# Minibinder variants against a C1q domain-containing protein

The target is a C1q domain-containing protein from Cystobacterineae.

Target sequence: MKTSRVVLWSGVVSLLGAGLAWAGEPGSAPGTQKARVLFANYKTVDPTTAREAELLAGARCPESGIVAFSASGTGHVSEGGLSLLSYATTHTQEGGGWGAGGGTFVAPCTGLYFFNVSFVKDAYHYGATANDVFVHVLKNGTSKGRAMSGQGHVDRDTGVYSVTLFLEKGDYVQTFAASDGHLKRHLLEYNFTGHLVKQAAHDM

Starting binder sequence: MKATEKFQPDPFYVMDLLEEGDPKKFVDYMREKVREAKERGLDPEVVKKLEEILDEASKIPPEDFDFAGFLQALLSVAKEADQ

Structure prediction before any mutation:
Amino acid sequence: MKTSRVVLWSGVVSLLGAGLAWAGEPGSAPGTQKARVLFANYKTVDPTTAREAELLAGARCPESGIVAFSASGTGHVSEGGLSLLSYATTHTQEGGGWGAGGGTFVAPCTGLYFFNVSFVKDAYHYGATANDVFVHVLKNGTSKGRAMSGQGHVDRDTGVYSVTLFLEKGDYVQTFAASDGHLKRHLLEYNFTGHLVKQAAHDM
Amino acid sequence: MKATEKFQPDPFYVMDLLEEGDPKKFVDYMREKVREAKERGLDPEVVKKLEEILDEASKIPPEDFDFAGFLQALLSVAKEADQ
């Protein structure tokens, strides 16, 4: 059966799953097609950012073997307590895979990668009741673990999480904030860093 | 009552589903939340959009399923309805 894509157009979304059954192109991993479908089909991802993520998914693995990014951002957990994070400031981007101002890393090489996410939670408004904040590291939309901070309406608190993941070229890694709060009262200051530890031999 | 208040998945259970990584279970949960939102009087046009996303998501092979992307699509529909 043909799959449908999700198209967010004036509040209408259709999930196009053409990538669910397609064979993929030579030199493209299934994760590259997943990243394209994800960004093209969801209105919550800026269309420019979605196009940049698709271009990043097509990037060649650098012969140097150097792939690294480091970025930071600020913001509030959205109403409803769930939000993909984006990173306004890029401190490092080497070897492809990261687009400045975005929130998604797309692996340009198959191999073993290190990731770290950290955040500082600050109670922005008096009387905020949101207590726990979690930031998940997602591989292809599935959580591989999370940073967590404790409860507190007036205290700064921090969360940190590191994970090493084997990625195929085109796999994507994102960070996803979740909170048990009913209001977007906490300002998150957050960081996301990753680098290729070792390239897999078949990409050499 | 806002659409984002009528369609309100539990953030903690959503976190559990993201960690479990079972697409059918996640889609089934969201379908139940849409059914509950409909019972709370969510605009039929918004319900239709949410149900279209659910129906298309159920066709995605598990290995291609993007949980966060699927969730963002649903939340965006409700958020846009409140604008």
């Amino acid at each position: 059966m043909k799959t449908s894509r999700v198209v967010l157009w004036s509040g209408v979304v259709s999930l196009l799953g053409a990538g669910l059954a397609w064979a993929g192109e030579p030199g493209s991993a299934p994760g590259t097609q997943k990243a394209r479908v994800l960004f093209a089909n969801y209105k919550t991802v800026d269309p420019t950012t979605a196009r940049e993520a698709e271009l990043l998914a097509g990037a060649r693995c650098p012969e140097s073997g150097i792939v690294a990014f480091s970025a930071s951002g600020t913001g509030h957990v959205s109403e409803g307590g769930l939000s993909l994070l984006s990173y306004a400031t890029t401190h490092t981007q080497e070897g492809g895979g990261w687009g400045a101002g975005g929130g998604t890393f797309v692996a340009p090489c198959t191999g073993l990668y290190f990731f770290n996410v950290s955040f500082v939670k600050d109670a922005y408004h008096y009387g905020a009741t949101a207590n726990d904040v979690f930031v998940h590291v997602l591989k292809n939309g599935t959580s591989k673990g999370r940073a967590m901070s404790g409860q507190g309406h007036v205290d700064r608190d921090t969360g940190v999480y590191s994970v090493t993941l084997f990625l195929e070229k085109g796999d994507y890694v994102q960070t996803f904030a979740a909170s048990d709060g009913h209001l977007k009262r906490h300002l998150l200051e957050y960081n996301f860093t990753g680098h290729l530890v070792k390239q897999a031999a078949h990409d050499m | 009552m806002k659409a984002t208040e009528k369609f309100q998945p539990d953030p903690f259970y959503v976190m559990d589903l993201l960690e479990e990584g079972d697409p059918k279970k996640f889609v089934d949960y969201m379908r139940e939340k849409v059914r509950e939102a409909k019972e709370r009087g969510l605009d039929p046009e918004v319900v239709k959009k949410l149900e279209e996303i659910l129906d298309e998501a159920s066709k995605i092979p598990p290995e291609d399923f993007d949980f966060a992307g699927f969730l963002q699509a649903l939340l965006s529909v409700a958020k846009e309805a409140d604008q």

All structures, and the effect of every mutation, are inferred from computational predictions rather than measured.

## The loop before helix 4 and the face of helix 1

Relative to the starting design, which is the first template, would mutating binder aspartate 64 to tryptophan and alanine 68 to phenylalanine be expected to raise or lower binding?

Prediction: Lower it, most likely, and by a wide margin. In the template, loop residue Asp64 lies against target Lys34, and Ala68 on helix 4 rests on target Phe176. The variant cannot be placed on the target with confidence, so its contacts are unknown. The large rings may not fit, though neither mutation can be blamed separately.

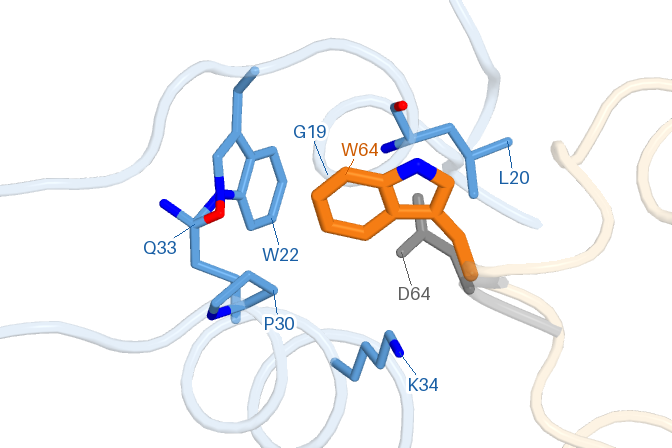
Aspartate 64 to tryptophan, overlaid on the template's pose, with the old side chain in gray, the new one in orange and target residues, including Gln33 and Lys34, in blue. Each close-up shows one of several predicted models, with close polar atoms joined by dashes; the text counts only contacts that most of the models share.

Does mutating binder leucine 18 to glutamine compromise binding?

Prediction: Yes, binding is expected to suffer. Leu18, on helix 1, sits against target Phe176 and shares a backbone hydrogen bond with target Ser143. No reliable binding geometry emerges for the variant. Glutamine could make the same backbone bond, so the likelier problem is a polar amide replacing a hydrophobic side chain beside an aromatic ring.

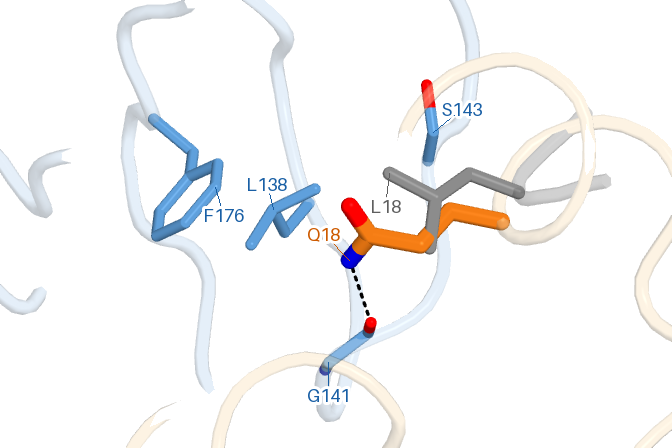
Leucine 18 to glutamine, with target Leu138, Gly141, Ser143 and Phe176.

Could mutating binder aspartate 66 to tyrosine weaken the interaction with the target?

Prediction: Yes, it likely weakens it. Asp66, in the loop, nestles against target Tyr172 and hydrogen-bonds to it. Where the variant sits is uncertain. A short carboxylate is a good partner for a tyrosine hydroxyl, and a long, neutral side chain may be unable to reproduce that arrangement.

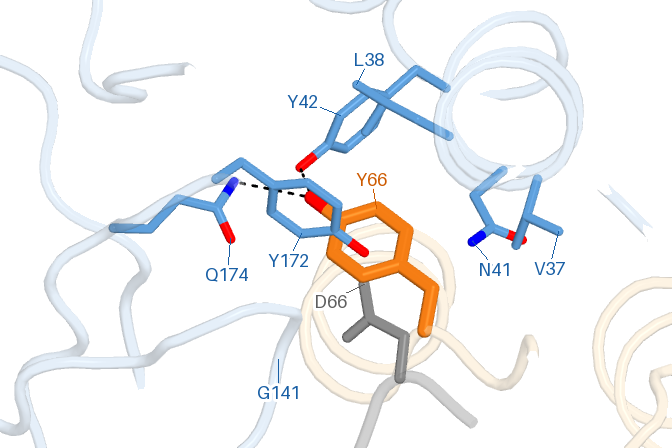
Aspartate 66 to tyrosine, with target Asn41, Tyr42, Gly141 and Tyr172.

Would mutating binder alanine 68 to asparagine be expected to raise or lower binding?

Prediction: Lower it, most likely. Alanine offers target Phe176 only a methyl group, whereas asparagine is larger and polar. The modelled complex is too uncertain to show what Asn68 touches. Together with the earlier phenylalanine variant, the result suggests that this position has little room to spare.

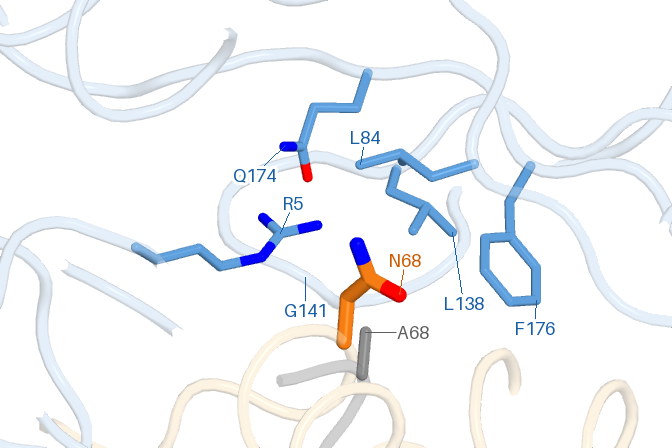
Alanine 68 to asparagine, with target Leu138, Gly141, Gln174 and Phe176.

Is binding compromised by mutating binder glutamate 56 to proline and aspartate 66 to leucine?

Prediction: Yes, computed binding falls. Glu56, on helix 3, has no lasting contact with the target, but proline could disrupt that helix. Leucine's side chain cannot make Asp66's hydrogen bond to target Tyr172. Either effect could matter, and the variant yields no trustworthy complex to inspect.

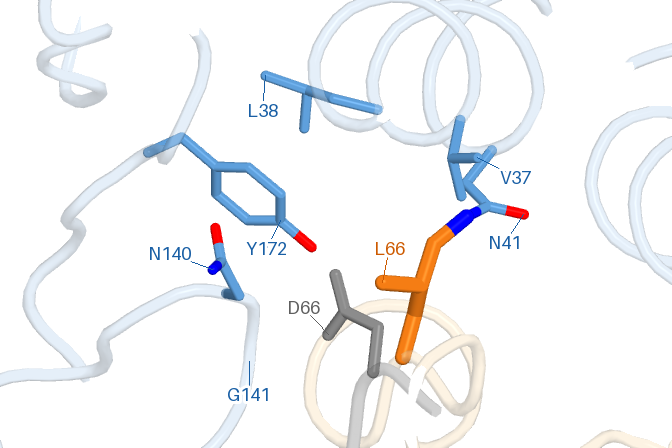
Aspartate 66 to leucine, with target Val37, Asn41, Gly141 and Tyr172.

Could mutating binder methionine 15 to tyrosine and lysine 49 to serine weaken the interaction?

Prediction: Yes, it likely does, and the starting design remains the template. Met15, on helix 1, lies across target Phe134, His136 and Ala178, while Lys49, on helix 3, has no consistent target partner. A rigid ring may fit poorly against this strand surface, but the variant's placement is unresolved and the serine could also contribute.

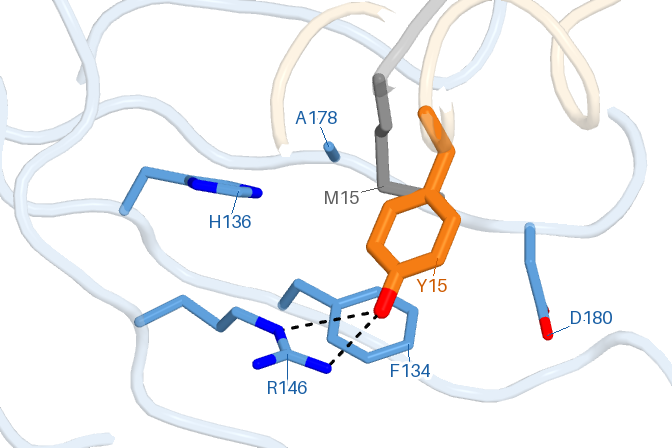
Methionine 15 to tyrosine, with target Phe134, His136, Arg146 and Ala178.

Relative to the template, would mutating binder methionine 15 to glycine and alanine 73 to glutamine raise or lower binding?

Prediction: Raise it, most likely, and substantially. This variant becomes the template. Gly15 gives up methionine's packing and only brushes target His136. On helix 4, Ala73 rests on target Tyr42, whereas Gln73 just reaches target Asn41.

Those light contacts hardly explain the gain, but the binder also shifts. Its Phe12 gains contact with target Ser179, its Asp16 forms a salt bridge with target Arg146, and its Glu19 moves from target His136 to Ser143. Removing methionine's bulk may let helix 1 settle more favorably, although neither mutation is tested alone.

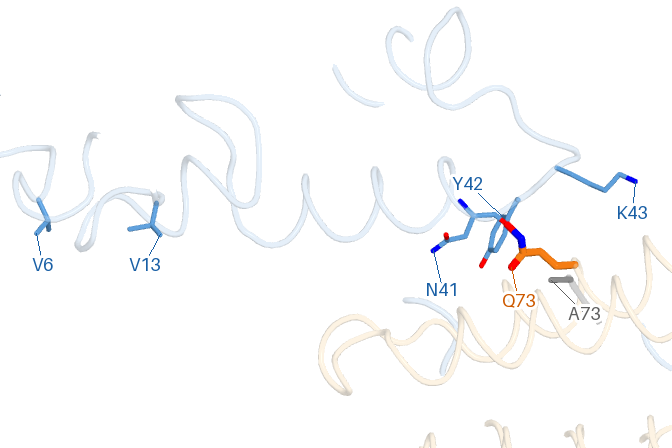
Alanine 73 to glutamine, with target Asn41, Tyr42 and Lys43.

Does mutating binder phenylalanine 12 to serine and aspartate 66 to tyrosine compromise binding?

Prediction: Yes, a severe loss is expected. In the template, Phe12 on helix 1 covers target Asp132, Phe134, Ser179 and Asp180, while serine merely grazes Phe134. Tyr66 lies against target Tyr42, Asn140, Gly141 and Tyr172, but hydrogen-bonds to Gln174 in place of Tyr172. The binder moves, bringing its Gln73 onto target Val45. The added contacts apparently cannot make up for the lost ring, the lost carboxylate, or both.

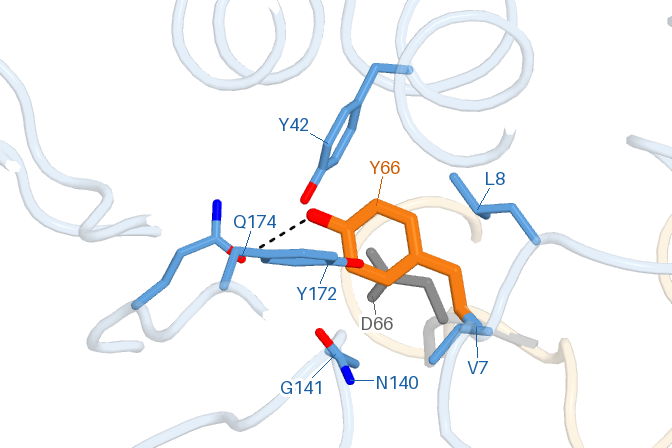
Aspartate 66 to tyrosine, with target Tyr42, Asn140, Gly141, Tyr172 and Gln174.

Could mutating binder phenylalanine 12 to methionine and aspartate 66 to glycine weaken the interaction?

Prediction: Yes, it likely weakens it greatly. Met12 keeps target Phe134 and Ser179 and adds Ala178, but loses Asp132 and Asp180. Gly66 only skims target Asn41 and Tyr172, without the hydrogen bond. The binder shifts, and its Glu19 returns to target His136. A flexible chain may be a poor substitute for a flat ring, and glycine may loosen the loop, but their effects cannot be separated.

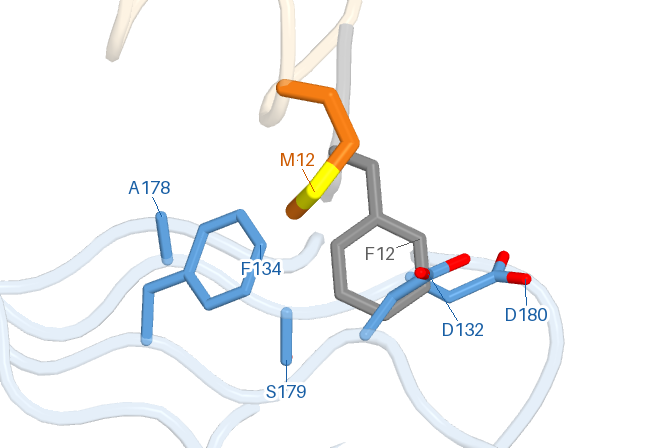
Phenylalanine 12 to methionine, with target Asp132, Phe134, Ala178, Ser179 and Asp180.

## Helix 4 and the target's helical surface

Would mutating binder serine 76 to glutamine be expected to raise or lower binding?

Prediction: Raise it, most likely. The mutation joins Gly15 and Gln73 in the template. Ser76, on helix 4, scarcely reaches target Thr44, whereas Gln76 settles against target Val45 as the binder adjusts its position. The longer side chain probably spans a gap, with its methylene groups offering a suitable surface for valine.

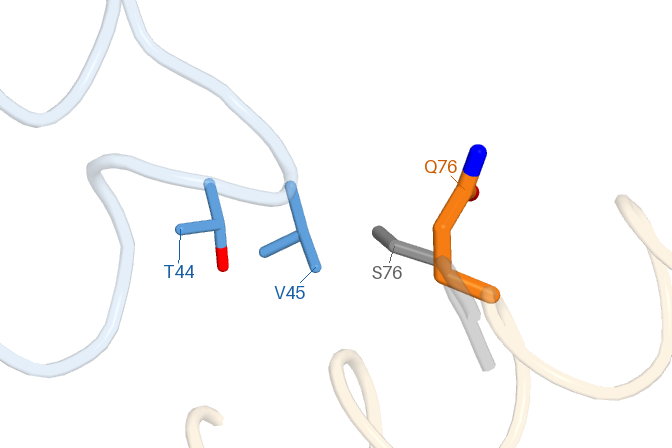
Serine 76 to glutamine, with target Thr44 and Val45.

Does mutating binder glutamine 72 to methionine compromise binding?

Prediction: It should not; modelled binding strengthens, and Met72 is carried forward. Gln72, on helix 4, contacts target Leu84. Methionine keeps that contact and adds target Val45. A nonpolar side chain of similar length plausibly suits these hydrophobic neighbors better than an amide, which is costly to remove from water.

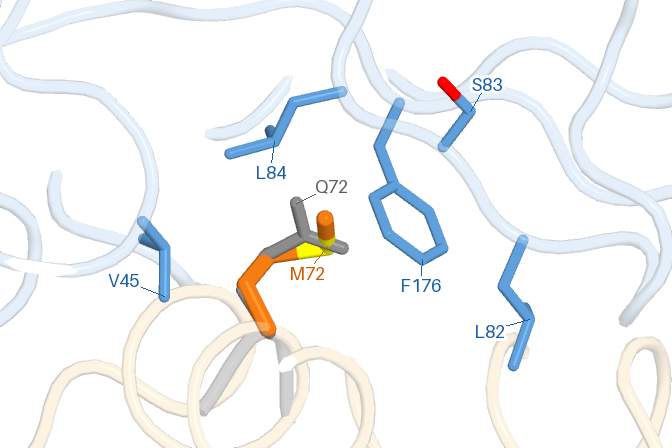
Glutamine 72 to methionine, with target Val45, Leu82, Leu84 and Phe176.

Could mutating binder aspartate 16 to arginine and phenylalanine 70 to arginine weaken the interaction?

Prediction: Unlikely; it should stay similar, and the template is unchanged. Reversing the charge at position 16 removes the salt bridge to target Arg146 and leaves no steady contact there. On helix 4, Arg70 hydrogen-bonds to target Asn41, which Phe70 only brushes, and binder Phe67 closes on target Gly141. The gains may offset the loss, or both positions may matter little.

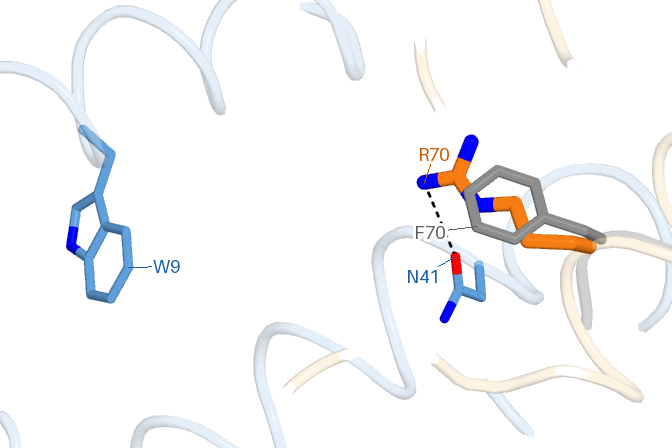
Phenylalanine 70 to arginine, with target Trp9 and Asn41.

## Around the target's aromatic residues

Relative to the template, would mutating binder aspartate 66 to methionine and phenylalanine 67 to valine raise or lower binding?

Prediction: Lower it sharply, most likely. In this template, Asp66 hydrogen-bonds to target Tyr42 and Tyr172. Met66 touches those tyrosines, along with target Val37, Leu38, Asn41 and Gly141, but the hydrogen bonds are gone. Position 67 contributes little direct contact: phenylalanine grazes target Gly141 and Thr142, and valine only Gly141.

Elsewhere, binder Pro11 and Val14 leave target Leu82, and binder Phe12 leaves target Ser179. Binder Gln8, Leu18 and Met72 gain contacts with target His182, His136 and Tyr42, respectively. The missing hydrogen bonds are a plausible cause, though valine may share the blame.

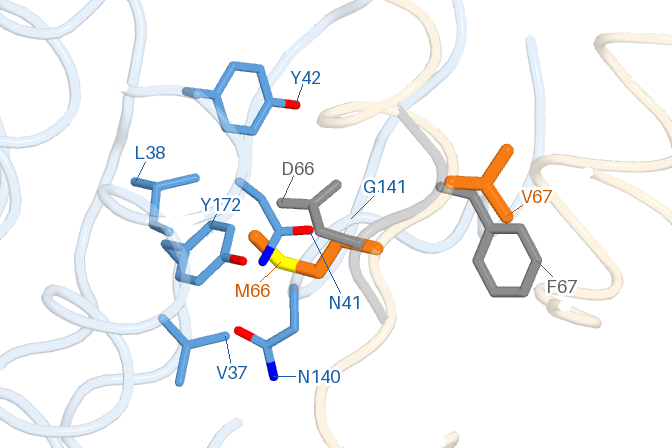
Aspartate 66 to methionine and phenylalanine 67 to valine, with the template overlaid on the variant's pose near target Val37, Tyr42, Gly141 and Tyr172.

Is binding compromised by mutating binder phenylalanine 12 to proline?

Prediction: Yes, weaker binding is expected. Proline retains contact with target Asp180 but loses Asp132, Phe134 and Ser179. This single mutation shows that position 12 matters in its own right. Proline may also alter the backbone, but loss of the broad aromatic face is an explanation that fits the serine and methionine variants too.

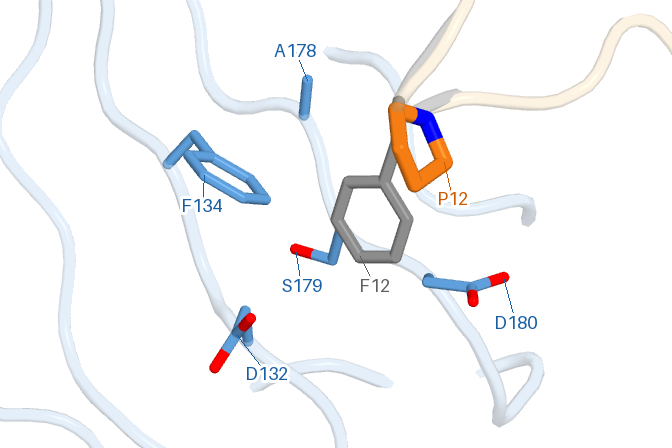
Phenylalanine 12 to proline, with target Asp132, Phe134, Ser179 and Asp180.

Could mutating binder aspartate 66 to histidine weaken the interaction?

Prediction: Yes, it likely weakens it a great deal. His66 keeps the hydrogen bond to target Tyr172, still touches target Tyr42, and adds Asn140 and Gly141. However, Tyr42 loses its hydrogen bonds both to this position and to the backbone of binder Gly69. The site seems to depend on a compact, charged acceptor more than on extra contact.

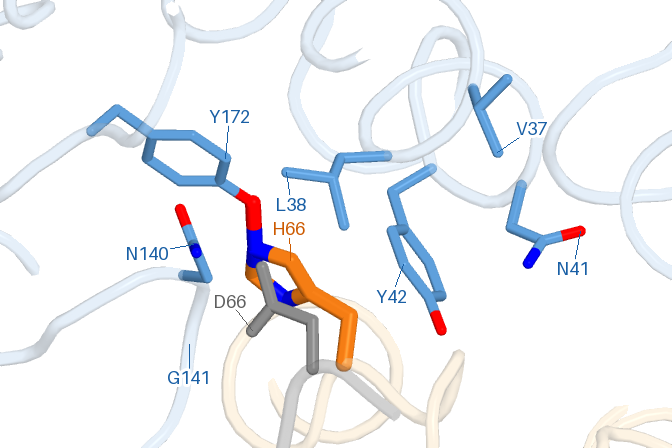
Aspartate 66 to histidine, with target Tyr42, Asn140, Gly141 and Tyr172.

Would mutating binder leucine 71 to phenylalanine and glutamine 73 to alanine be expected to raise or lower binding?

Prediction: Lower it, most likely, so neither mutation is kept. Phe71, on helix 4, meets target Leu82 and Phe176, just as leucine does. Gln73 lies against target Asn41 and hydrogen-bonds to its backbone, whereas alanine only skims target Val45.

The binder shifts: its Phe12 gains target Ala178 and its Met72 gains target Phe176, but its Asp66 loses the bond to target Tyr42 and its Leu75 leaves target Leu82. The larger ring, the missing amide, or both may displace helix 4.

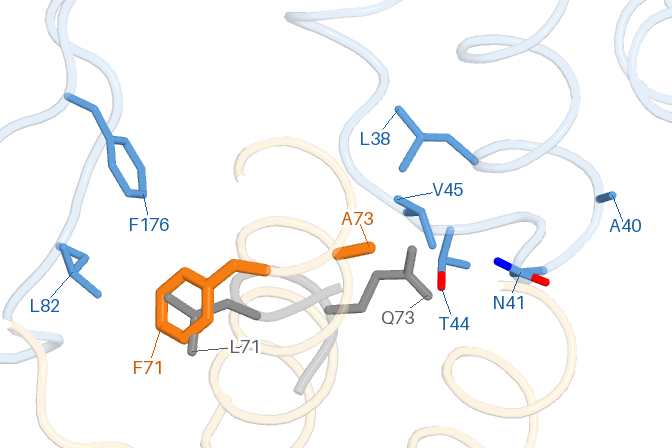
Glutamine 73 to alanine and leucine 71 to phenylalanine, with target Asn41, Val45, Leu82 and Phe176.

## The interface as a whole

The best design carries methionine 15 to glycine, glutamine 72 to methionine, alanine 73 to glutamine and serine 76 to glutamine. Its predicted binding is far better than the starting design's, and its interface is modelled with confidence.

Final binder sequence: MKATEKFQPDPFYVGDLLEEGDPKKFVDYMREKVREAKERGLDPEVVKKLEEILDEASKIPPEDFDFAGFLMQLLQVAKEADQ

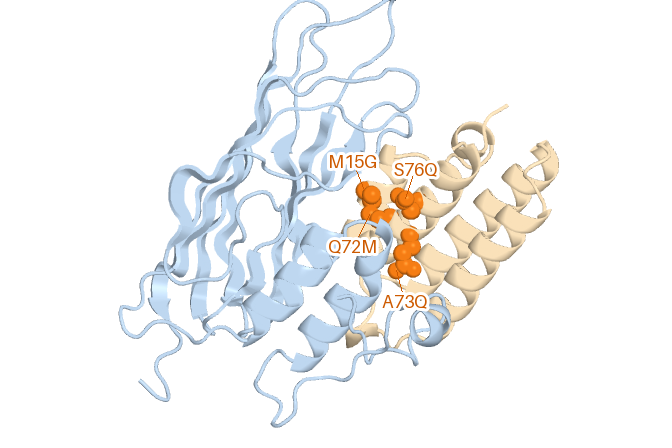
The final complex, with the target in pale blue, the binder in pale orange and side chains that differ from the start as orange spheres.

In the binder's loop, the predictions favor aspartate at position 66, hydrogen-bonded to target Tyr42 and Tyr172. Every variant that replaces it fares worse, even when the replacement touches more of the target.

On helix 1, they favor an aromatic ring at position 12, against target Phe134, and hydrophobic leucine at 18, against target Phe176. Glycine at 15 does well, with the caveat that it is introduced together with Gln73. Binder Asp16 and Glu19 pair with target Arg146, although Asp16 appears replaceable when Arg70 is also present.

On helix 4, the favored design presents nonpolar Leu71, Met72 and Leu75 to the patch formed by target Val45, Leu82, Leu84 and Phe176. Binder Gln73 and Gln76 have the reach to meet target Asn41 and Val45, respectively. Met72 and Gln76 have the clearest support as improvements, since each is tested alone.

The predictions argue against trading the hydrogen bonds of binder Asp66 for bulk, removing the ring at 12, making 18 polar, or enlarging Ala68, whose backbone bonds to that of target Gly141.